Two tyrosines sit side by side on a helix otherwise crowded with charge, and they were the most distinctive feature of the site studied here. The helix belongs to tubulin-specific chaperone A, a helical protein that takes part in tubulin folding, and the binder was a nanobody. No laboratory measurements entered this work: the structures and the effects on binding were all computed.

Target, tubulin-specific chaperone A: MAPPSALNIATQSVNRLVREESYYHKEQTSQEARIKKLQDEIAANSPDLDSNAPYVLKQEQTALEETKAVFGPLIDRIAGAVQKLEEQIAISESEGSASEEDLKKAKEALENGKKVTETV

Starting nanobody: EVQLQASGGGLVQAGGSLRLSCAASRSLDDFIRLGWYRQAPGKQRELVASIQGIDFEFYPDSVKGRFAISRDNAENTVYLQMNSLKPEDTAVYYCNTRDWDSRDFWGQGTQVTVSS

Predicted starting complex, target first:
């Protein structure tokens, strides 16, 4: 089996990182909802409240902080991956070394990566 | 279906080192998070290392500087390098993965025992 090309590697890198960015936005929303629900339950002093609820709240708050901390480094990674993908597209077009399908995928990935880095 | 096989535990003297391995039945790219946890008798399971996304590593203060998580995508394997081991590191160590739907998968544990 032949190894993936440099163009394909760069394409997959951008796609993976953009997918990660989408995941962490969803994760942050879920974490915030769980934290609010648990805070409300603790404040109401529900008689059925799990005795571990304060520890669970602290764990969820820490996980939210870790999720929020991912975005800065992730955006930097995406910007670097986009730059590398631009370089590989230029090389592939100059050499005529990539299939039409692979170039289309690379350019779609490039567009998606640029959108993420430009909105921050 | 995900199967995780942890190995590499054993008995080691304080100050020694061990390397744990976790072989996954699927590509590590199927997962958004890779992690190692440990549980000592009578204690809650605790995180000791994770990789979120490609390479965002996290370590709690109790192991920071002594433990290192890594991955080998070609072998679908996650590693935990444990250095400068202390008796309080004695525990069963578990590997964990989380997929893109936030489902957690757990391996069977491997015992690490650190003698003084």
């Amino acid at each position: 089996m032949a190894p993936p090309s440099a163009l394909n590697i760069a394409t997959q890198s951008v796609n993976r990182l953009v997918r990660e960015e989408s995941y962490y936005h969803k994760e942050q929303t879920s974490q915030e909802a769980r934290i609010k629900k648990l805070q409300d339950e603790i404040a109401a002093n529900s008689p059925d409240l799990d005795s571990n609820a304060p520890y669970v709240l602290k764990q969820e708050q820490t996980a939210l902080e870790e999720t929020k901390a991912v975005f800065g480094p992730l955006i930097d990674r995406i910007a670097g991956a986009v730059q590398k993908l631009e370089e590989q597209i230029a090389i592939s077009e100059s050499e005529g070394s990539a299939s039409e399908e692979d170039l289309k995928k690379a350019k779609e990935a490039l567009e998606n990566g640029k959108k993420v880095t430009e909105t921050v | 279906e995900v199967q995780l096989q942890a190995s590499g535990g054993g008995l080691v003297q304080a100050g020694g080192s061990l390397r744990l391995s976790c072989a996954a039945s699927r590509s590590l790219d199927d997962f958004i998070r890779l992690g190692w946890y440990r549980q000592a008798p009578g204690k809650q399971r605790e995180l000791v290392a994770s990789i979120q996304g490609i390479d965002f590593e996290f370590y709690p203060d109790s192991v920071k500087g002594r433990f290192a998580i890594s991955r080998d995508n070609a072998e679908n394997t996650v590693y935990l390098q444990m250095n400068s081991l202390k008796p309080e590191d004695t525990a069963v160590y578990y590997c964990n993965t989380r997929d893109w739907d936030s489902r957690d998968f757990w391996g069977q544990g491997t015992q690490v025992t650190v003698s003084s």

Residues were numbered sequentially along each chain as shown, not by an antibody scheme. The tyrosines were Tyr23 and Tyr24 of the target. Arg16, Arg19, Glu20 and Glu27 lay on the same helix, while Glu66, Val70 and Arg77 came from a neighbouring one. In the starting model, the binder's Ile32 (CDR1) rested against Glu20, Tyr23 and Tyr24, and its Trp100 (CDR3) covered Arg16, Arg19, Glu20 and Tyr23. Asp29 and Arg98 formed salt bridges with the target's Arg16 and Glu27. From CDR2, Phe56 met Val70 and Phe58 met Glu66. This starting nanobody was the first incumbent.

The first design carried D55N, in CDR2. It ranked level with the incumbent in silico, which therefore stayed in place. Asp55 had formed a salt bridge with the target's Arg77, whereas Asn55 made only slight contact with it. Asparagine is similar in size but uncharged, so the salt bridge probably contributed little to the predicted ranking.

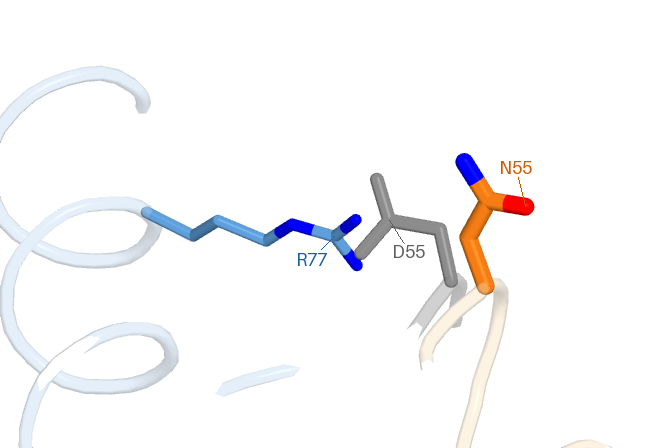
Close-up of D55N, with the old side chain in gray, the new one in orange and the target's Arg77 in blue. Throughout, dashed lines are the polar contacts of just the one model drawn; only those that persist from model to model count as bonds in the text.

The next design carried W100H, at the centre of CDR3. It was a far poorer predicted binder than the incumbent and was not kept. Trp100 had lain across Arg16, Arg19, Glu20 and Tyr23 of the target; with His100 the model gave no reliable placement, so the new contacts could not be read. Histidine can carry a positive charge, which may have suited a spot beside two arginines badly.

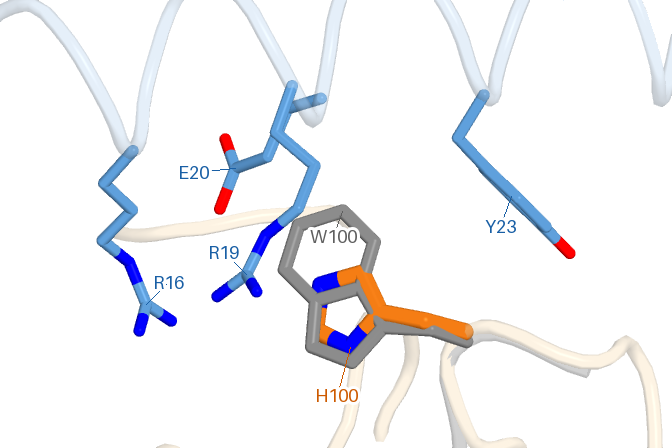
Close-up of W100H near the target's Arg16, Arg19, Glu20 and Tyr23.

W100R changed the same CDR3 residue of the unchanged incumbent. This design, too, ranked far worse and was set aside. Again the broad tryptophan contact was replaced by a pose too uncertain to interpret. Arginine is positively charged, and repulsion from the target's Arg16 and Arg19 is a plausible reason.

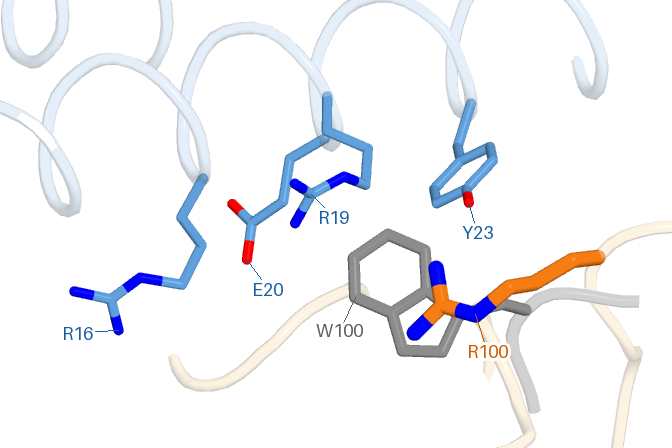
Close-up of W100R near the target's Arg16, Arg19, Glu20 and Tyr23.

I32L, in CDR1, came next. The design underperformed the incumbent in silico, and Ile32 was retained. Leu32 still touched the same three target residues, Glu20, Tyr23 and Tyr24, but the backbone hydrogen bond from the binder's Ile54 to Glu20 disappeared. Leucine is as greasy as isoleucine but differently branched, so shape rather than hydrophobicity may have mattered.

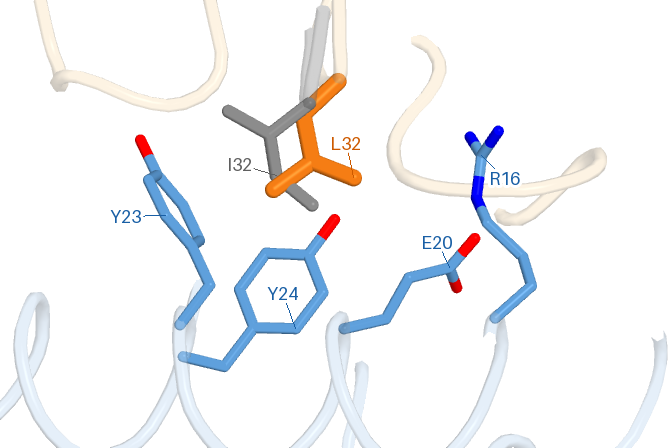
Close-up of I32L near the target's Arg16, Glu20, Tyr23 and Tyr24.

Two mutations were then combined, F58R in CDR2 and W100Y in CDR3. The pair was expected to be a weaker binder than the incumbent, which remained unchanged. Phe58 had rested on Glu66, but Arg58 scarcely met it despite the opposite charge. Tyr100 kept Arg19, Glu20 and Tyr23, lost Arg16 and gained a backbone hydrogen bond to Lys26. Hydrogen bonds to the target from Gly53 and Ser102 were also lost. The loss of aromatic surface at position 58 may have contributed, but the two effects could not be separated.

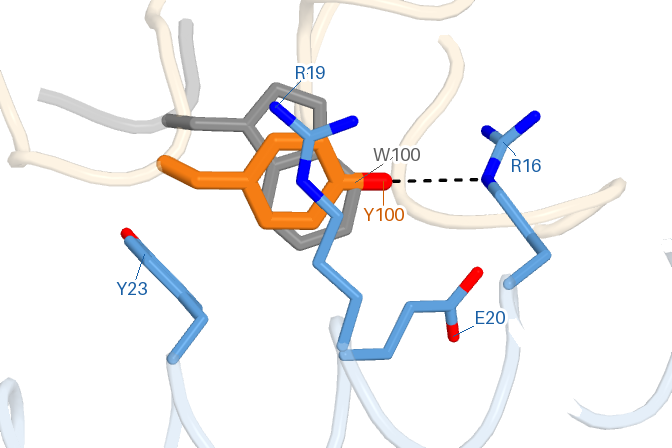
Close-up of W100Y near the target's Arg16, Arg19, Glu20 and Tyr23.

D99L altered the CDR3 residue before Trp100. The design ranked about equal to the incumbent, so nothing was carried forward. Asp99 had only grazed the target's Tyr23, and Leu99 made no lasting contact. Trp100 and Ser102 also lost their contacts with Tyr23, and the contacts do not explain why this carried no predicted cost.

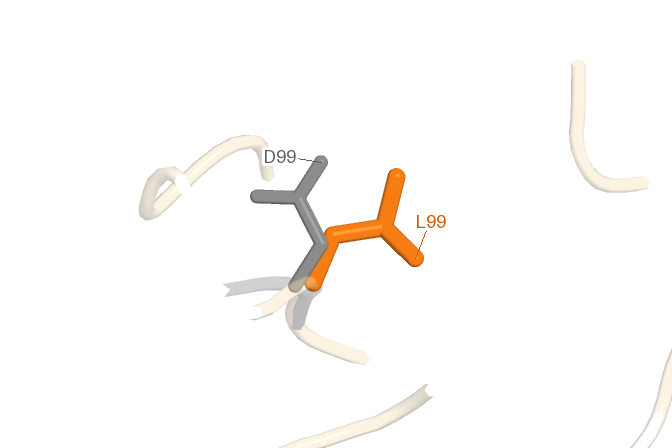
Close-up of D99L, with no target residue close enough to be drawn.

The following design joined I32V in CDR1 to G53D in CDR2. It outperformed the incumbent in silico and replaced it, with both mutations carried forward. Val32 kept Tyr23 and Tyr24 but no longer reached Glu20. Gly53 had offered only a backbone hydrogen bond to Tyr24, while Asp53 formed a salt bridge with the target's Arg16 and lay against Glu20, whose charge it shares. Ile54 moved onto Pro73 and Leu74 and made a backbone hydrogen bond to Arg77, as Asp55 gave up its salt bridge there. The new charge pairing with Arg16 probably helped, although this design alone could not divide the credit.

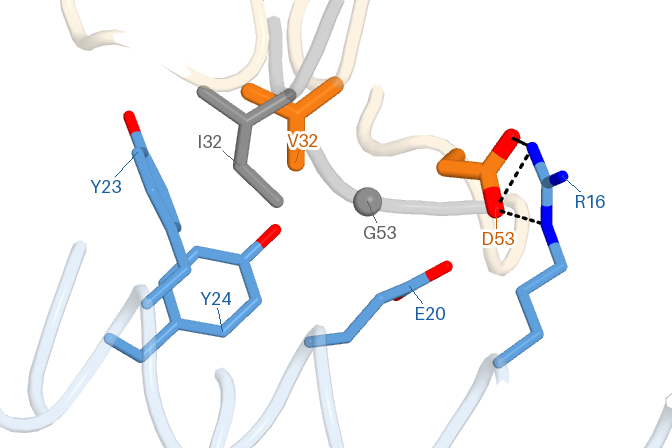
Close-up of I32V and G53D near the target's Arg16, Glu20, Tyr23 and Tyr24.

V32I was made on that new incumbent, restoring the original CDR1 residue while keeping Asp53. The design was a better predicted binder again and became the incumbent. Ile32 regained Glu20 alongside Tyr23 and Tyr24, and Ser102 recovered its hydrogen bond to Tyr23. The larger side chain probably filled the space more fully. Because this design differed from the starting nanobody only by G53D, it also showed that G53D was favourable by itself in the predictions.

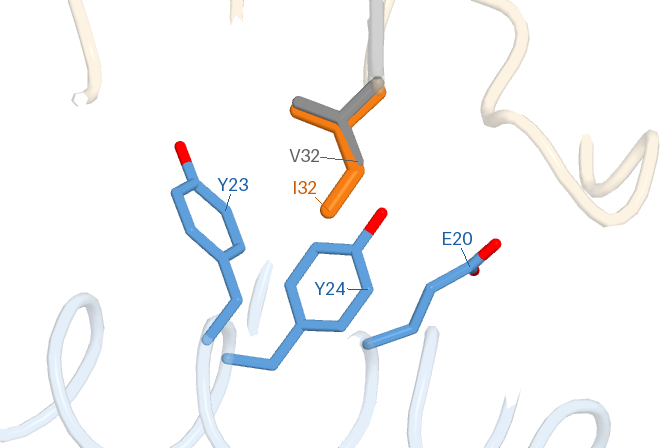
Close-up of V32I near the target's Glu20, Tyr23 and Tyr24.

F58N, in CDR2, was the next mutation. It ranked worse than the incumbent, and Phe58 stayed. The phenylalanine had covered Glu65 and Glu66; Asn58 kept Glu66, even adding a hydrogen bond, but lost Glu65. A backbone hydrogen bond from the binder's Arg45 to Gln59 also went. The new polar contact apparently did not make up for the lost aromatic surface.

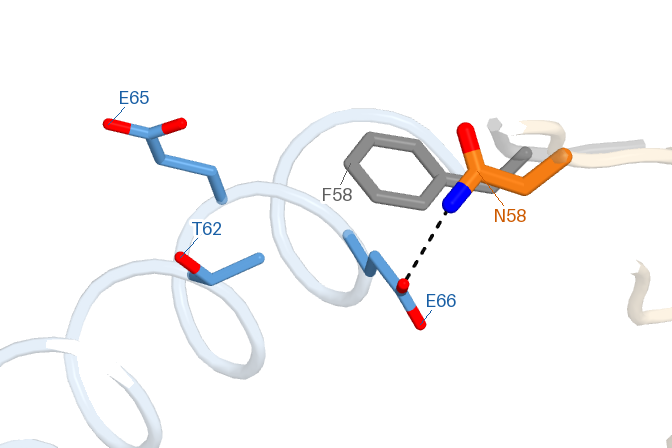
Close-up of F58N near the target's Thr62, Glu65 and Glu66.

D55W returned to CDR2. This design was expected to be a weaker binder than the incumbent and was dropped. Asp55 no longer had a steady contact by this stage, whereas Trp55 gained a hydrogen bond to Glu20 and lay against Val70, Pro73, Leu74 and Arg77. In exchange, Ile54 lost Pro73 and Leu74, and the framework residue Gln44 lost a hydrogen bond to Asn52. The bulky ring may simply have displaced a neighbour that already suited this surface.

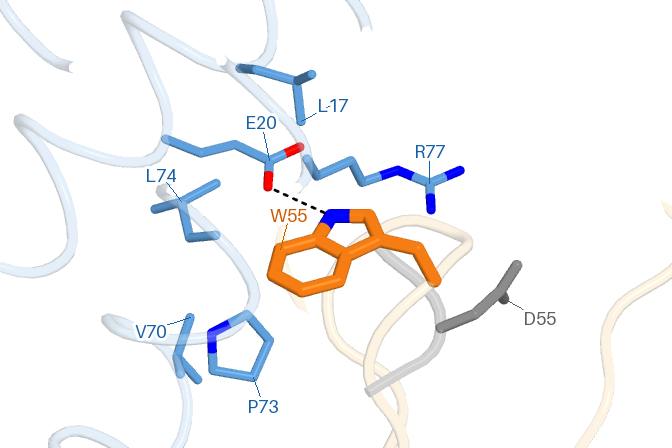
Close-up of D55W near the target's Leu17, Glu20, Val70, Pro73, Leu74 and Arg77.

W100T changed the CDR3 tryptophan once more, now with Asp53 present. The design was level with the incumbent in silico, which was left as it was. Trp100 had covered Arg16, Arg19 and Glu20, but Thr100 only brushed Tyr23. Gln52 lost its packing against Tyr24, Asp53 its packing against Glu20, and Ser102 its hydrogen bond to Tyr23. These losses would suggest a penalty, and the contacts do not explain its absence. Threonine, at least, is neutral and brings no positive charge near the arginines.

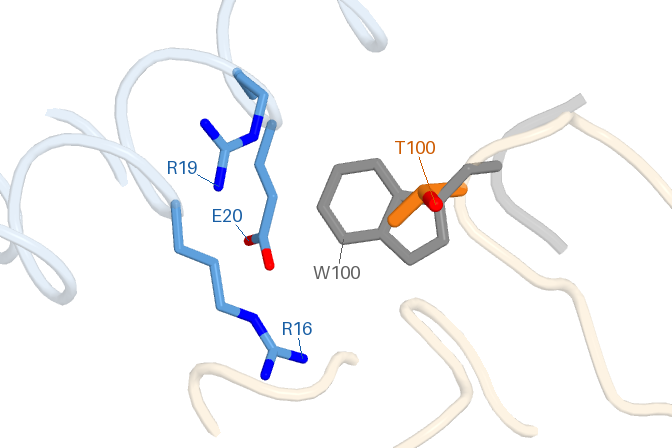
Close-up of W100T near the target's Arg16, Arg19 and Glu20.

Q52H, in CDR2, followed. It ranked better than the incumbent and took its place. Gln52 had formed hydrogen bonds to Tyr24 and Glu66 and touched Tyr24 and Val70. His52 kept all of these and also lay against Glu66, while Phe58 gained Thr62. Histidine combines polarity with a flat aromatic ring, which probably suited a pocket made of a tyrosine, an acid and a valine.

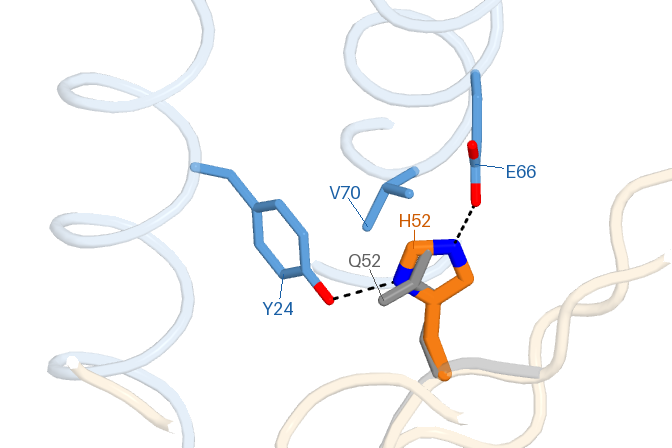
Close-up of Q52H near the target's Tyr24, Glu66 and Val70.

F58I was then introduced in CDR2. The modelled interaction became much weaker, and the incumbent kept its phenylalanine. Phe58 had spanned Thr62, Glu65 and Glu66, but Ile58 reached only Glu66, and Trp100 lost Arg16. Isoleucine is hydrophobic but smaller and not aromatic, so greasiness alone was probably not enough.

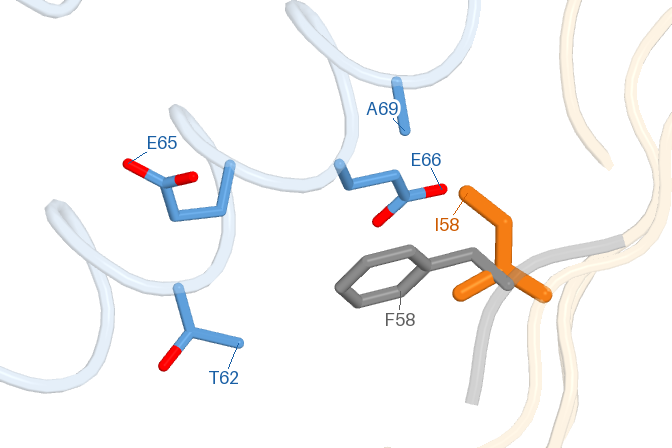
Close-up of F58I near the target's Thr62, Glu65, Glu66 and Ala69.

Another design paired I32L in CDR1 with D53G in CDR2. It was a far poorer predicted binder, and neither mutation was kept. Leu32 held Tyr23 and Tyr24 but lost Glu20. Gly53 had no side chain to pair with Arg16 and only skimmed Glu20, and Ser102 lost a hydrogen bond to Glu27. The missing negative charge probably hurt, though the pair does not show how much each mutation cost.

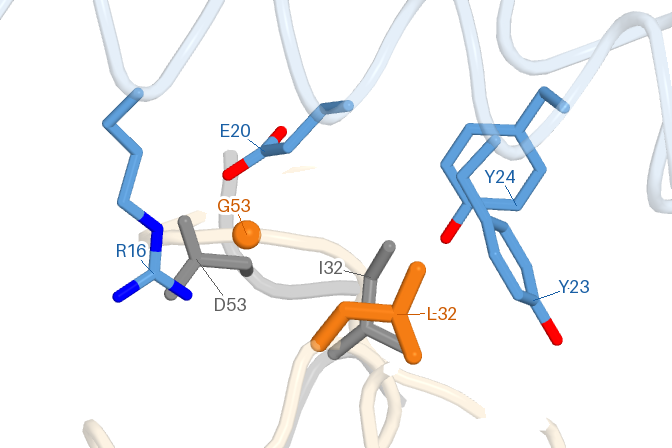
Close-up of I32L and D53G near the target's Arg16, Glu20, Tyr23 and Tyr24.

I32M in CDR1 and I54V in CDR2 were also made together. The design underperformed the incumbent, which was unchanged. Met32 kept Glu20 and Tyr23 but lost Tyr24. Val54 still met Pro73 and Leu74 and now touched Arg77, but its backbone hydrogen bond to Arg77 was gone. Framework residues gained contacts with Tyr55 and Val56, while Asp29 lost its backbone hydrogen bond to Arg16 and Asp53 its salt bridge there. Losing that charge pairing may have outweighed the gains; the share of each mutation remained unknown.

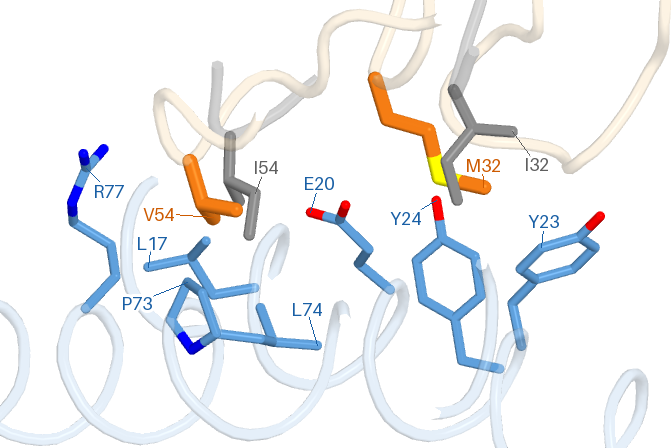
Close-up of I54V and I32M near the target's Leu17, Glu20, Tyr23, Tyr24, Pro73, Leu74 and Arg77.

D53G was next made alone in CDR2. It ranked worse than the incumbent, so Asp53 was retained. Gly53 lost the salt bridge with Arg16 and made only faint contact with Arg16, Glu20 and Tyr24. Ile54 left Pro73, Leu74 and Arg77, although Asp55 regained its salt bridge with Arg77 and Phe58 reached Ala69. The result mirrored the earlier gain from G53D and again pointed to the charge facing Arg16.

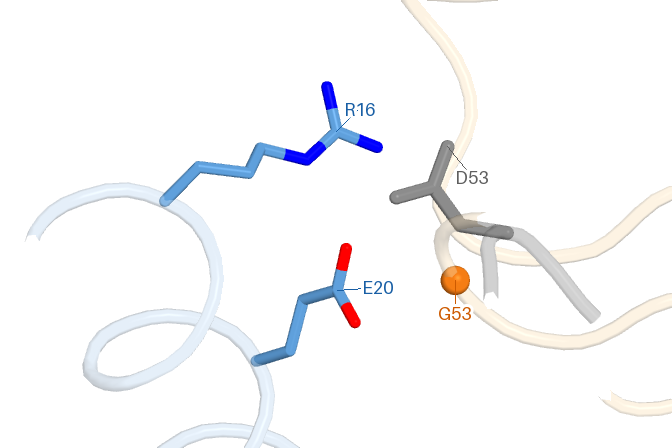
Close-up of D53G near the target's Arg16 and Glu20.

R33K, in CDR1, was the last mutation. The design ranked about the same as the incumbent, which was not replaced. Arg33 had formed a salt bridge with the target's Glu66, and Lys33 formed one too. Keeping the positive charge probably accounts for the similar ranking.

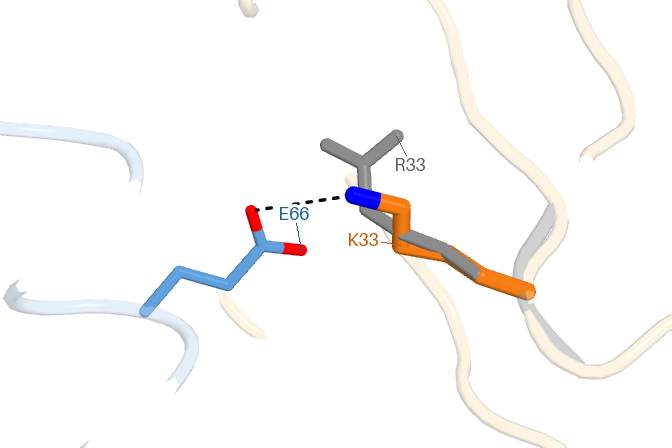
Close-up of R33K near the target's Glu66.

The best design overall was therefore the starting nanobody with G53D + Q52H, and it ranked far better than the start in silico.

Final nanobody: EVQLQASGGGLVQAGGSLRLSCAASRSLDDFIRLGWYRQAPGKQRELVASIHDIDFEFYPDSVKGRFAISRDNAENTVYLQMNSLKPEDTAVYYCNTRDWDSRDFWGQGTQVTVSS

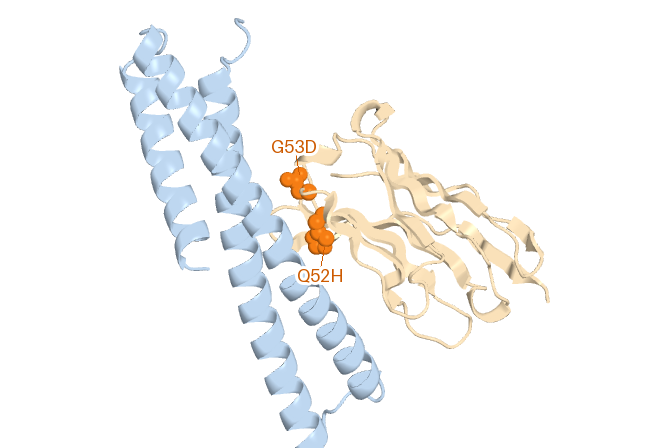
The whole final complex, with the target in pale blue, the binder in pale orange and the side chains that differ from the start shown as orange spheres.

Taken together, the predictions favoured a binder that answers this site's charges while fitting closely around its tyrosines. Position 53 wanted a negative side chain to face the target's Arg16; aspartate was better than glycine whether it was added or removed alone. Position 52 favoured histidine over glutamine, beside Tyr24, Glu66 and Val70. Position 32 favoured isoleucine: valine and leucine each ranked lower in direct comparison, and methionine was seen only in a losing pair. Position 58 favoured phenylalanine over asparagine and, by a wide margin, over isoleucine; arginine there was tested only together with W100Y.

Other positions were more forgiving. Position 33 accepted arginine or lysine, both of which could pair with Glu66. Position 55 accepted asparagine in the starting design, but bulky tryptophan was disfavoured later. At position 100, arginine and histidine were best avoided beside Arg16 and Arg19. Tryptophan was not strictly required there, since threonine ranked equally once Asp53 was present, though it was not tested without Asp53. More contacts did not guarantee a better ranking, as D55W showed, so a new side chain should also leave its productive neighbours in place.